# Designing a nanobody against a bacterial DUF4280 protein

This site on a bacterial DUF4280 domain-containing protein posed a chemical problem: how to grip a surface with very little charge. Its loops and short strands were rich in proline, which offers a nonpolar ring but no backbone NH, and among the prolines lay threonines and a few larger hydrophobic side chains. Every structure and binding effect described here was computed, not measured.

The target sequence was: MPGYLLNQRTVAQCPHSGQAQFTALIPQVKVMGQPIAVKLSPSGAPGSPTPIAGCVNPPPPPPTNVGPCTTAFWNTAATKIKVMGNPVLLADSQSTCLPINAPLSILMTQTRVKGT

The starting nanobody was: QVQLVESGGGLVQAGGSLRLSCAASESISSFDWIGWFRQAPGPEREFVATIAIKYGSAYYRNSVKGRFTISRDNAKNTVYLQMNNMKPEDTAVYYCAAFRQSEDDPLDFSLYWGQGTQVTVSS

Here is the predicted structure of the unmutated complex.
């Protein structure tokens, strides 16, 4: 799926089955009938806090679980495509789930529109 | 409004150490995590370290693992970043961030930032 734009219907999960809840959506611009997702980084802040619901990473004991994922931030986005000054998110865009420092996995997104 | 105040920044020689503090205006036990980000001259703050407050577990950017340690003192409402064996690439403004999220609605969240403290590592 590299290069496919993310939209409101995109399914993204943390490593513990938590579901990302996209908040940085542009309602005026749609792909496959759904608002596209962008990376908002106002004043240099990390991109687009993306809350995570339902992470099943329970509290320790060692050696495994260390608490639930709560939000992801986007480290990268499209380099050539912007909407209203914000780069769009792509299926190969890098993210960091916090507190655990792990990426989101994109399980499903639209397959009609690609970009860079 | 929650206020976060960073301190402990300054100039250090390569290989040296600094300890940053982030003092919160309310009990840190109300947050899901508190962490450190840094911004060198460039577009965005990058993740450095987090501590999951309830569990005490710590996570690090790969480039700082083994050199930096995040910790907390609940009684003082303070989170610390101990930075050892510092390198010129660690030069940045360091920002504290605190995050909490409603259990009932993940879109009901708050993210607070401090004003930053400058750290400069000379070669």
């Amino acid at each position: 799926m590299p290069g496919y734009l993310l939209n409101q219907r995109t399914v993204a999960q943390c490593p513990h089955s938590g579901q990302a809840q996209f908040t940085a959506l542009i309602p005026q611009v749609k792909v496959m009938g759904q608002p596209i997702a962008v990376k908002l980084s106002p004043s240099g802040a990390p991109g687009s806090p993306t809350p995570i619901a339902g992470c099943v990473n329970p509290p320790p004991p060692p050696p495994t679980n260390v608490g639930p994922c709560t939000t992801a931030f986007w480290n990268t986005a499209a380099t050539k495509i912007k909407v209203m000054g914000n780069p769009v998110l792509l299926a190969d865009s890098q993210s960091t789930c916090l507190p655990i420092n792990a990426p989101l996995s994109i399980l499903m997104t639209q397959t009609r529109v690609k970009g860079t | 409004q929650v206020q976060l105040v960073e301190s402990g920044g300054g100039l250090v020689q390569a290989g040296g150490s600094l300890r940053l503090s982030c003092a919160a205006s309310e009990s840190i036990s109300s947050f899901d995590w508190i962490g450190w980000f840094r911004q060198a001259p460039g577009p965005e703050r990058e993740f450095v370290a987090t501590i999951a407050i309830k569990y005490g577990s710590a996570y690090y950017r790969n480039s700082v693992k083994g050199r930096f340690t995040i910790s907390r003192d609940n009684a003082k409402n303070t989170v610390y970043l101990q930075m050892n064996n510092m390198k010129p690439e660690d030069t940045a403004v360091y920002y504290c961030a605190a995050f909490r999220q409603s259990e009932d609605d993940p879109l009901d969240f708050s993210l607070y930032w401090g004003q930053g403290t400058q750290v400069t590592v000379s070669s």

Residues are numbered sequentially along each chain, not by an antibody scheme. A script chose the mutations, all in the nanobody, and each candidate was built from and compared with the working design, the best one so far.

1. The first candidate combined I34T in CDR1 with Q101P in CDR3. Ile34 had no lasting target contact, while Gln101 hydrogen-bonded to the backbone of target Thr70. Computed binding went down sharply. No reliable pose emerged, so any explanation is an inference: proline cannot donate that hydrogen bond, and threonine may have disturbed the nanobody's own packing.

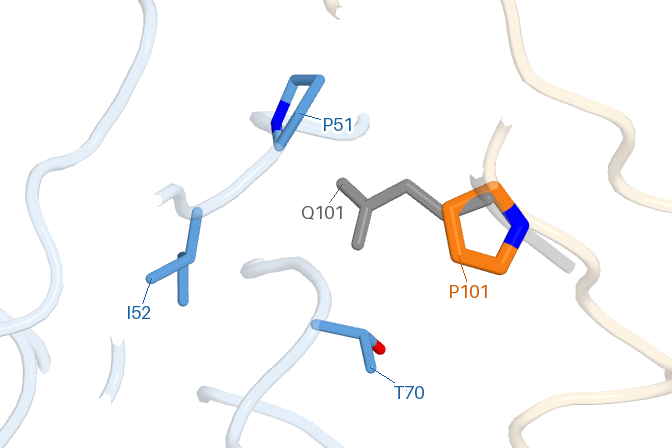
Q101P is overlaid on the earlier pose near target Pro51, Ile52 and Thr70, with the old side chain gray, the new one orange and the target's residues blue. Dashes in these pictures mark polar contacts in a single prediction; a bond that most other predictions lack is treated as absent in the text.

2. Next came W33L in CDR1 and S57M in CDR2. Trp33 hydrogen-bonded to target Thr70 and lay against Thr71, Phe73, Leu98 and Pro99, whereas Ser57 only grazed target Val66. The candidate was predicted to bind far more weakly and could not be placed with confidence. Losing the broad indole and its NH seemed the likelier cause, although neither mutation was tested alone.

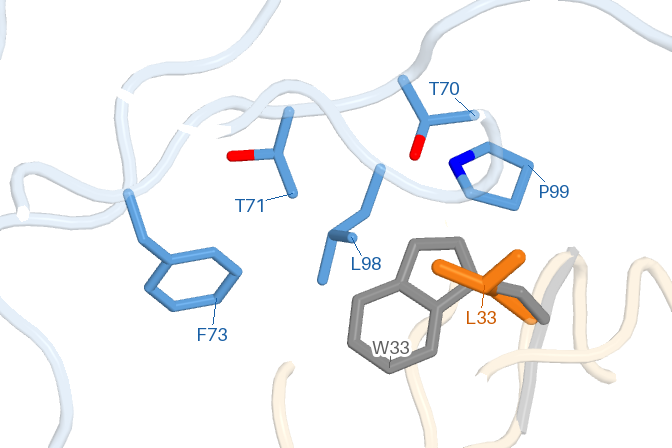
W33L is overlaid on the earlier pose among target Thr70, Phe73, Leu98 and Pro99.

3. D32S changed a CDR1 aspartate resting on target Thr70. Its partner, Y59I, replaced a CDR2 tyrosine that touched target Val66, Pro99 and Ile100 and hydrogen-bonded to the Val66 backbone. Predicted affinity was much lower, and the new contacts were uncertain. Branched isoleucine may have been a poor substitute for a flat ring.

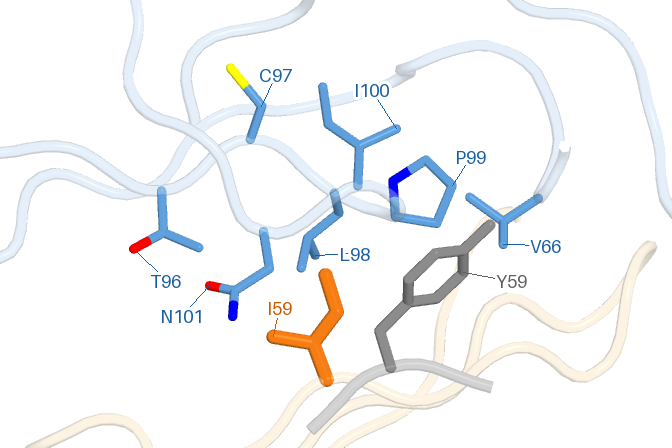
Y59I is shown with target Val66, Pro99 and Ile100.

4. Y55K in CDR2 came with F109Q in CDR3. Tyr55 had covered target Pro59, Pro60, Gly67 and Pro68, and Phe109 had met target Pro49 and Pro51. The pair was predicted to be strongly deleterious, with no dependable pose. One possibility was that charged lysine suited this proline-rich loop poorly.

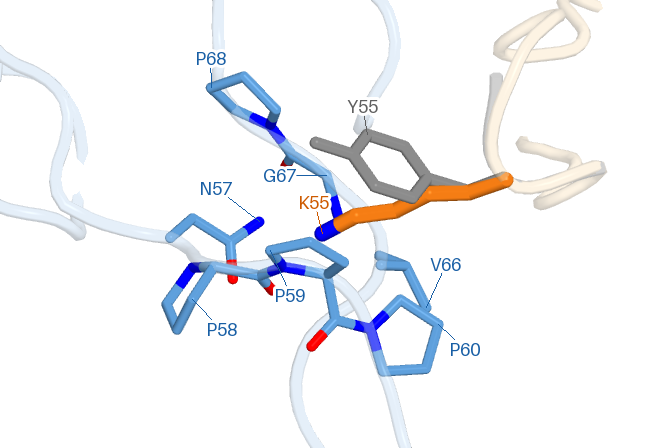
Y55K is overlaid on the earlier pose beside target Pro59, Pro60, Gly67 and Pro68.

5. L107A and F109L shrank two CDR3 side chains. Both had touched target Pro51, and Phe109 also reached target Pro49. The candidate was predicted to bind much worse. Its position was unresolved, but trimming both neighbors may have left Pro51 poorly covered, with no polar bond in exchange.

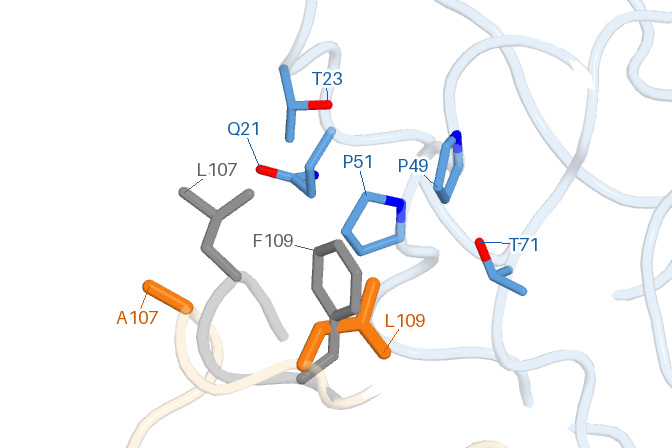
L107A and F109L are overlaid on the earlier pose near target Pro49 and Pro51.

6. W33M replaced the tryptophan spanning target Thr70, Phe73 and Leu98, while F109G removed the ring beside target Pro49 and Pro51. Computed binding fell steeply, leaving no trustworthy pose. Methionine probably could not reproduce the indole's shape, and glycine may have loosened CDR3.

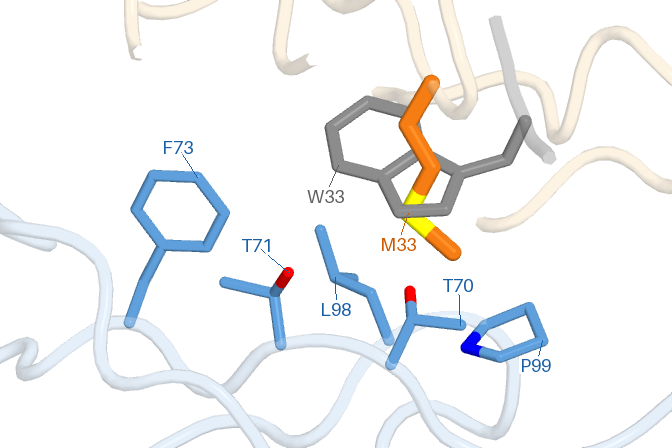
W33M is shown among target Thr70, Phe73, Leu98 and Pro99.

7. D32E lengthened the acid next to target Thr70, and F109I put a branched chain in place of the ring on target Pro49 and Pro51. Predicted affinity was far lower. With no credible pose, contacts could not explain why such chemically modest changes cost so much.

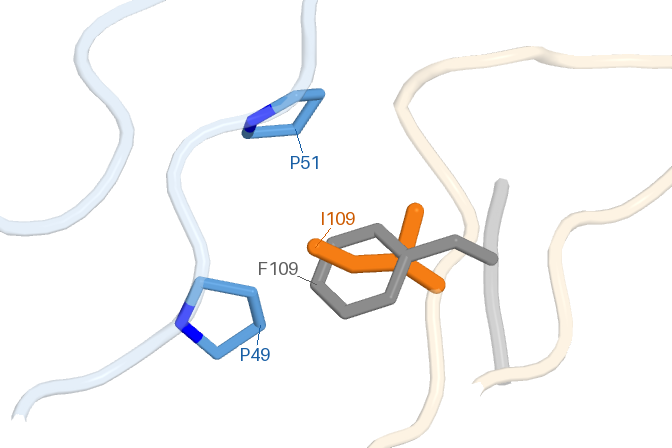
F109I is shown beside target Pro49 and Pro51.

8. Y59H altered the ring over target Val66, Pro99 and Ile100, and L107N altered the leucine on target Pro51. This candidate was predicted to bind much more weakly. Its contacts could not be assigned, but both mutations brought greater polarity to nonpolar patches, where shedding water was probably costly.

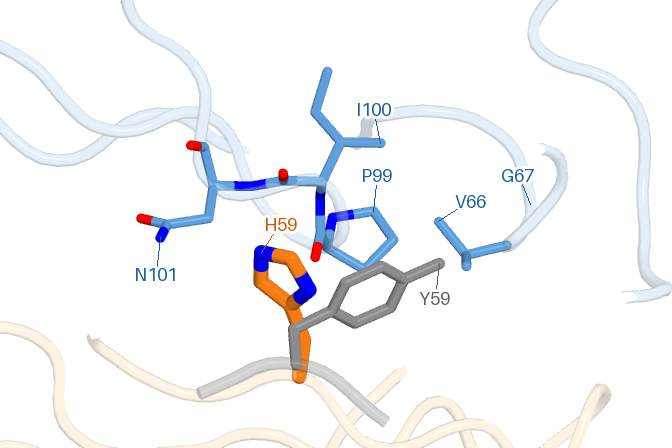
Y59H is shown with target Val66, Pro99 and Ile100.

9. A52L enlarged a CDR2 alanine touching target Pro99, while P106R replaced a CDR3 proline touching target Ala53. Together they were predicted to be severely deleterious, and no convincing complex emerged. Leucine may have been too bulky, or CDR3 may have depended on proline's rigidity.

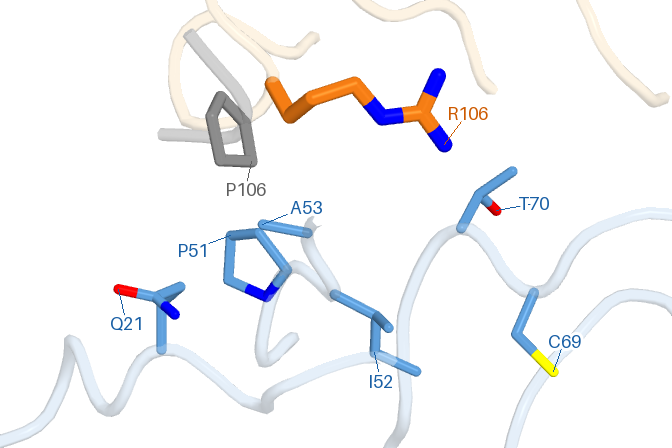
P106R is shown near target Gln21, Ile52 and Ala53.

10. T50M in CDR2 was paired with L107H. Thr50 had touched target Leu98 and Pro99 and hydrogen-bonded to the latter's backbone, while Leu107 lay on target Pro51. Computed binding went far down, with the pose in doubt. Methionine's lack of a hydroxyl and histidine's polarity were both plausible causes.

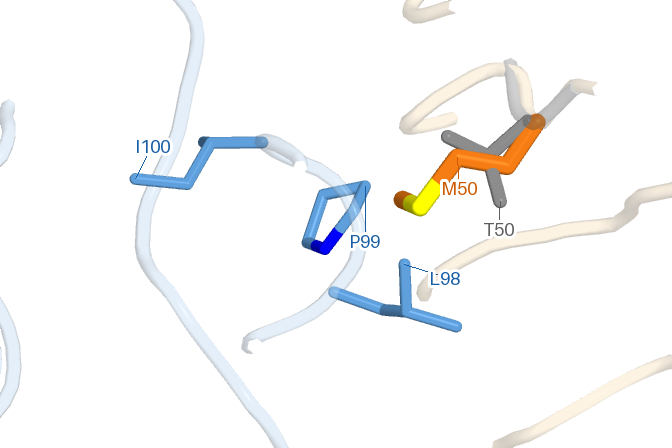
T50M is overlaid on the earlier pose beside target Leu98, Pro99 and Ile100.

11. F99P and Q101R both lay in CDR3. Phe99 had rested against target Thr70 and Thr71, and Gln101 had bonded to the Thr70 backbone. The candidate was predicted to bind far worse and had no reliable placement. Proline, which restricts the backbone, may have distorted the base of the loop.

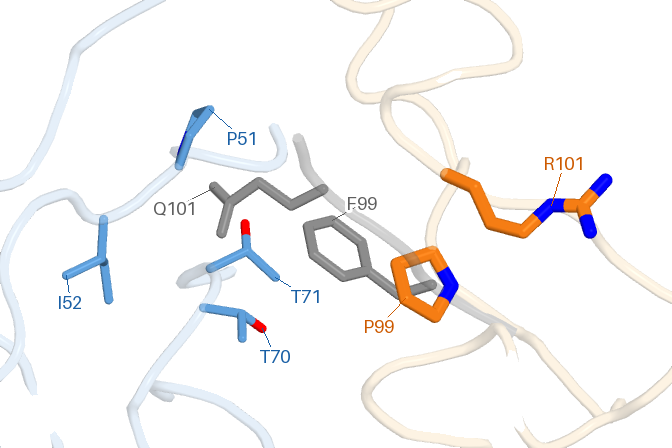
F99P and Q101R are overlaid on the earlier pose near target Thr70 and Thr71.

12. T50Y replaced the threonine bonded to target Pro99, and Y55I replaced the ring against target Pro59, Pro60, Gly67 and Pro68. Predicted affinity was much lower, without a clear pose. Tyrosine may have crowded a small space, while isoleucine may have offered the loop too little surface.

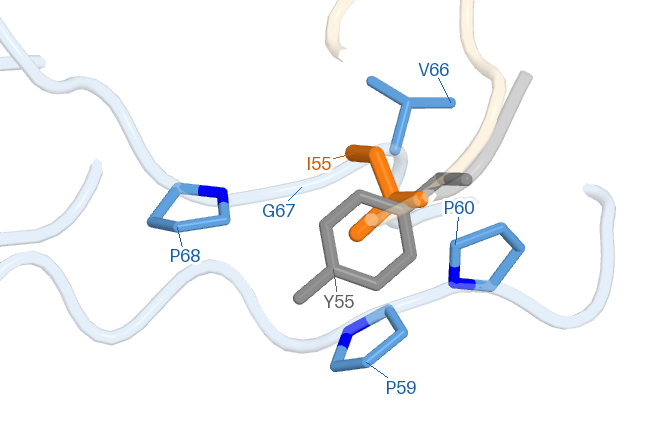
Y55I is overlaid on the earlier pose beside target Pro59, Pro60 and Pro68.

13. Y55F removed the hydroxyl from that same ring, and Q101R replaced the glutamine bonded to target Thr70. The candidate was predicted to bind better and became the working design. Phe55 now lay against target Val66, Gly67 and Pro68. Arg101 touched target Thr70 and hydrogen-bonded to the backbones of both Thr70 and Ile52, although nanobody Asp32 lost its Thr70 contact. Arginine's reach or the ring's new seating could have helped. Since Q101R was also in candidate 11, F99P looked the likelier cause of that loss.

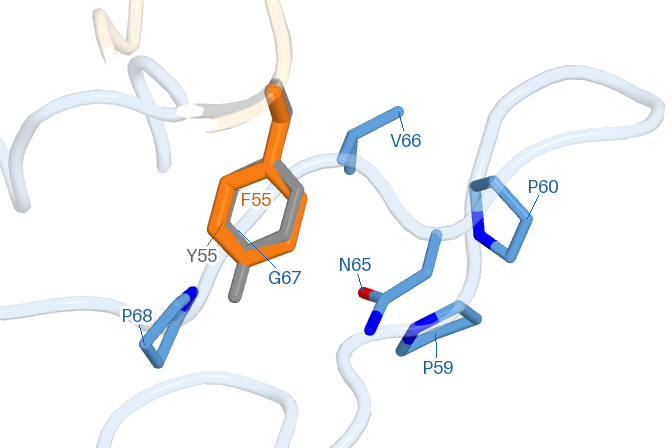
Y55F is shown with target Val66, Gly67 and Pro68.

14. A52V enlarged the alanine on target Pro99, and Y59F took the hydroxyl from the tyrosine bonded to target Val66. Computed binding went up, and both mutations were carried forward. Val52 still met target Pro99, and Phe59 kept target Val66, Pro99 and Ile100 without the hydrogen bond. Elsewhere, Trp33 lost contact with target Thr71, and Phe55 with target Pro68. A snugger nonpolar fit around Pro99 may have outweighed these losses, though neither mutation could be credited alone.

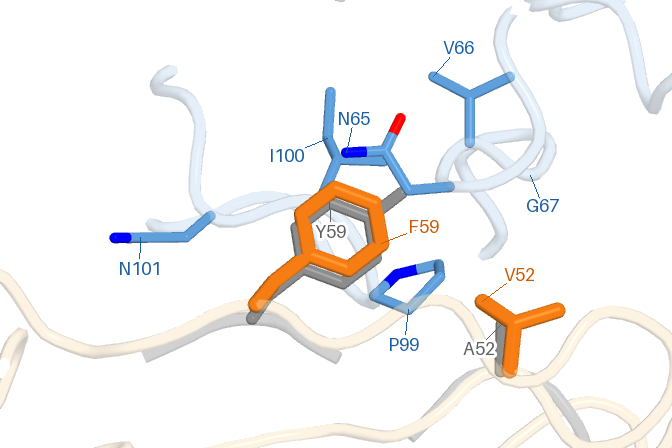
A52V and Y59F are shown near target Val66, Pro99 and Ile100.

15. F99L and F109Q replaced two CDR3 rings, the first on target Thr70 and Thr71, the second on target Pro49 and Pro51. This candidate was predicted to bind more tightly and took over as the working design. Leu99 retained target Thr71. Gln109 stayed against target Pro51 and added hydrogen bonds to Thr71 and the Thr70 backbone. Among other shifts, Leu107 gained contact with target Ile52 as Arg101 lost its bond there, and Phe59 left target Val66. Pairing glutamine's amide with the threonines may have favored the new arrangement. In hindsight, this pointed to Y55K in candidate 4, though the surrounding sequence differed.

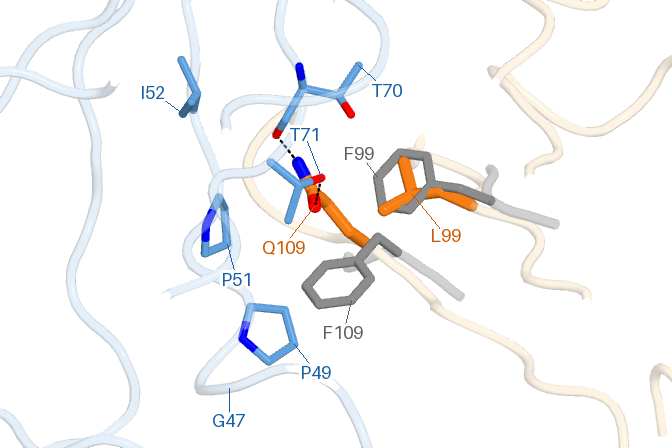
F99L and F109Q are shown with target Pro51, Thr70 and Thr71.

16. F55W enlarged the ring on target Val66, while L107M replaced a leucine that by now touched target Gln21, Pro51, Ile52 and Ala53. The pair was predicted to be roughly neutral, so the working design stayed unchanged. Both new side chains kept the same partners, and Trp33 lost its packing against target Thr70. Similar hydrophobic residues apparently did much the same job.

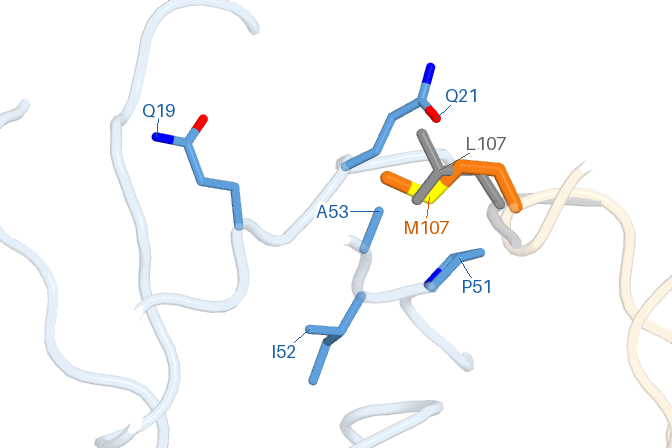
L107M is shown among target Gln21, Pro51, Ile52 and Ala53.

The best design overall was candidate 15, carrying A52V, Y55F, Y59F, F99L, Q101R and F109Q. Its predicted affinity was far higher than that of the starting nanobody, and its interface was modelled with confidence.

Its sequence was: QVQLVESGGGLVQAGGSLRLSCAASESISSFDWIGWFRQAPGPEREFVATIVIKFGSAFYRNSVKGRFTISRDNAKNTVYLQMNNMKPEDTAVYYCAALRRSEDDPLDQSLYWGQGTQVTVSS

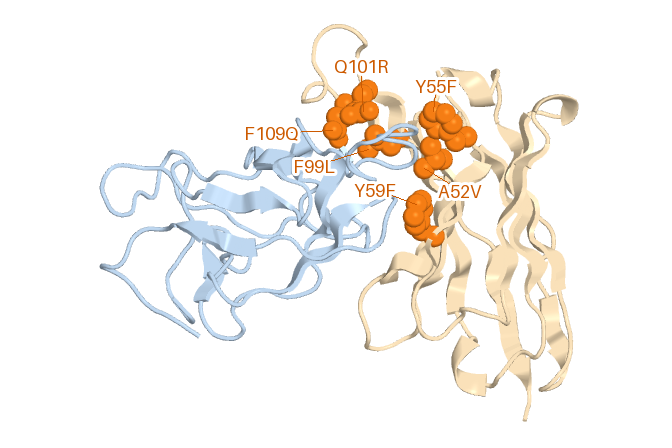
The whole final complex is shown with the target pale blue, the nanobody pale orange and the side chains that differ from the start as orange spheres.

For this target, the predictions favored broad nonpolar contact with a few well-placed hydrogen bonds. Nanobody Trp33 and Thr50 supplied both around target Leu98 and Pro99, joined by a small hydrophobic residue at position 52 and a benzene ring at 59. Nanobody position 55 suited an aromatic side chain facing the target's Val66 loop. Framework residues, never varied, also took part: Phe37, Arg45 and Trp113 surrounded target Pro46, Phe47 met target Leu98, and Glu44 formed a salt bridge with target Lys39.

In CDR3, the predictions favored keeping Pro106, leucine or methionine at 107, and the combination of Leu99, Arg101 and Gln109 facing target Thr70 and Thr71. Because mutations always came in pairs, the warnings remain inferences. The predictions argued against replacing Trp33, enlarging Thr50, putting leucine at 52, introducing proline at 99 or 101, and placing charged or strongly polar side chains at 55, 59 or 107. Polar groups fared best where the target offered them a hydrogen-bonding partner.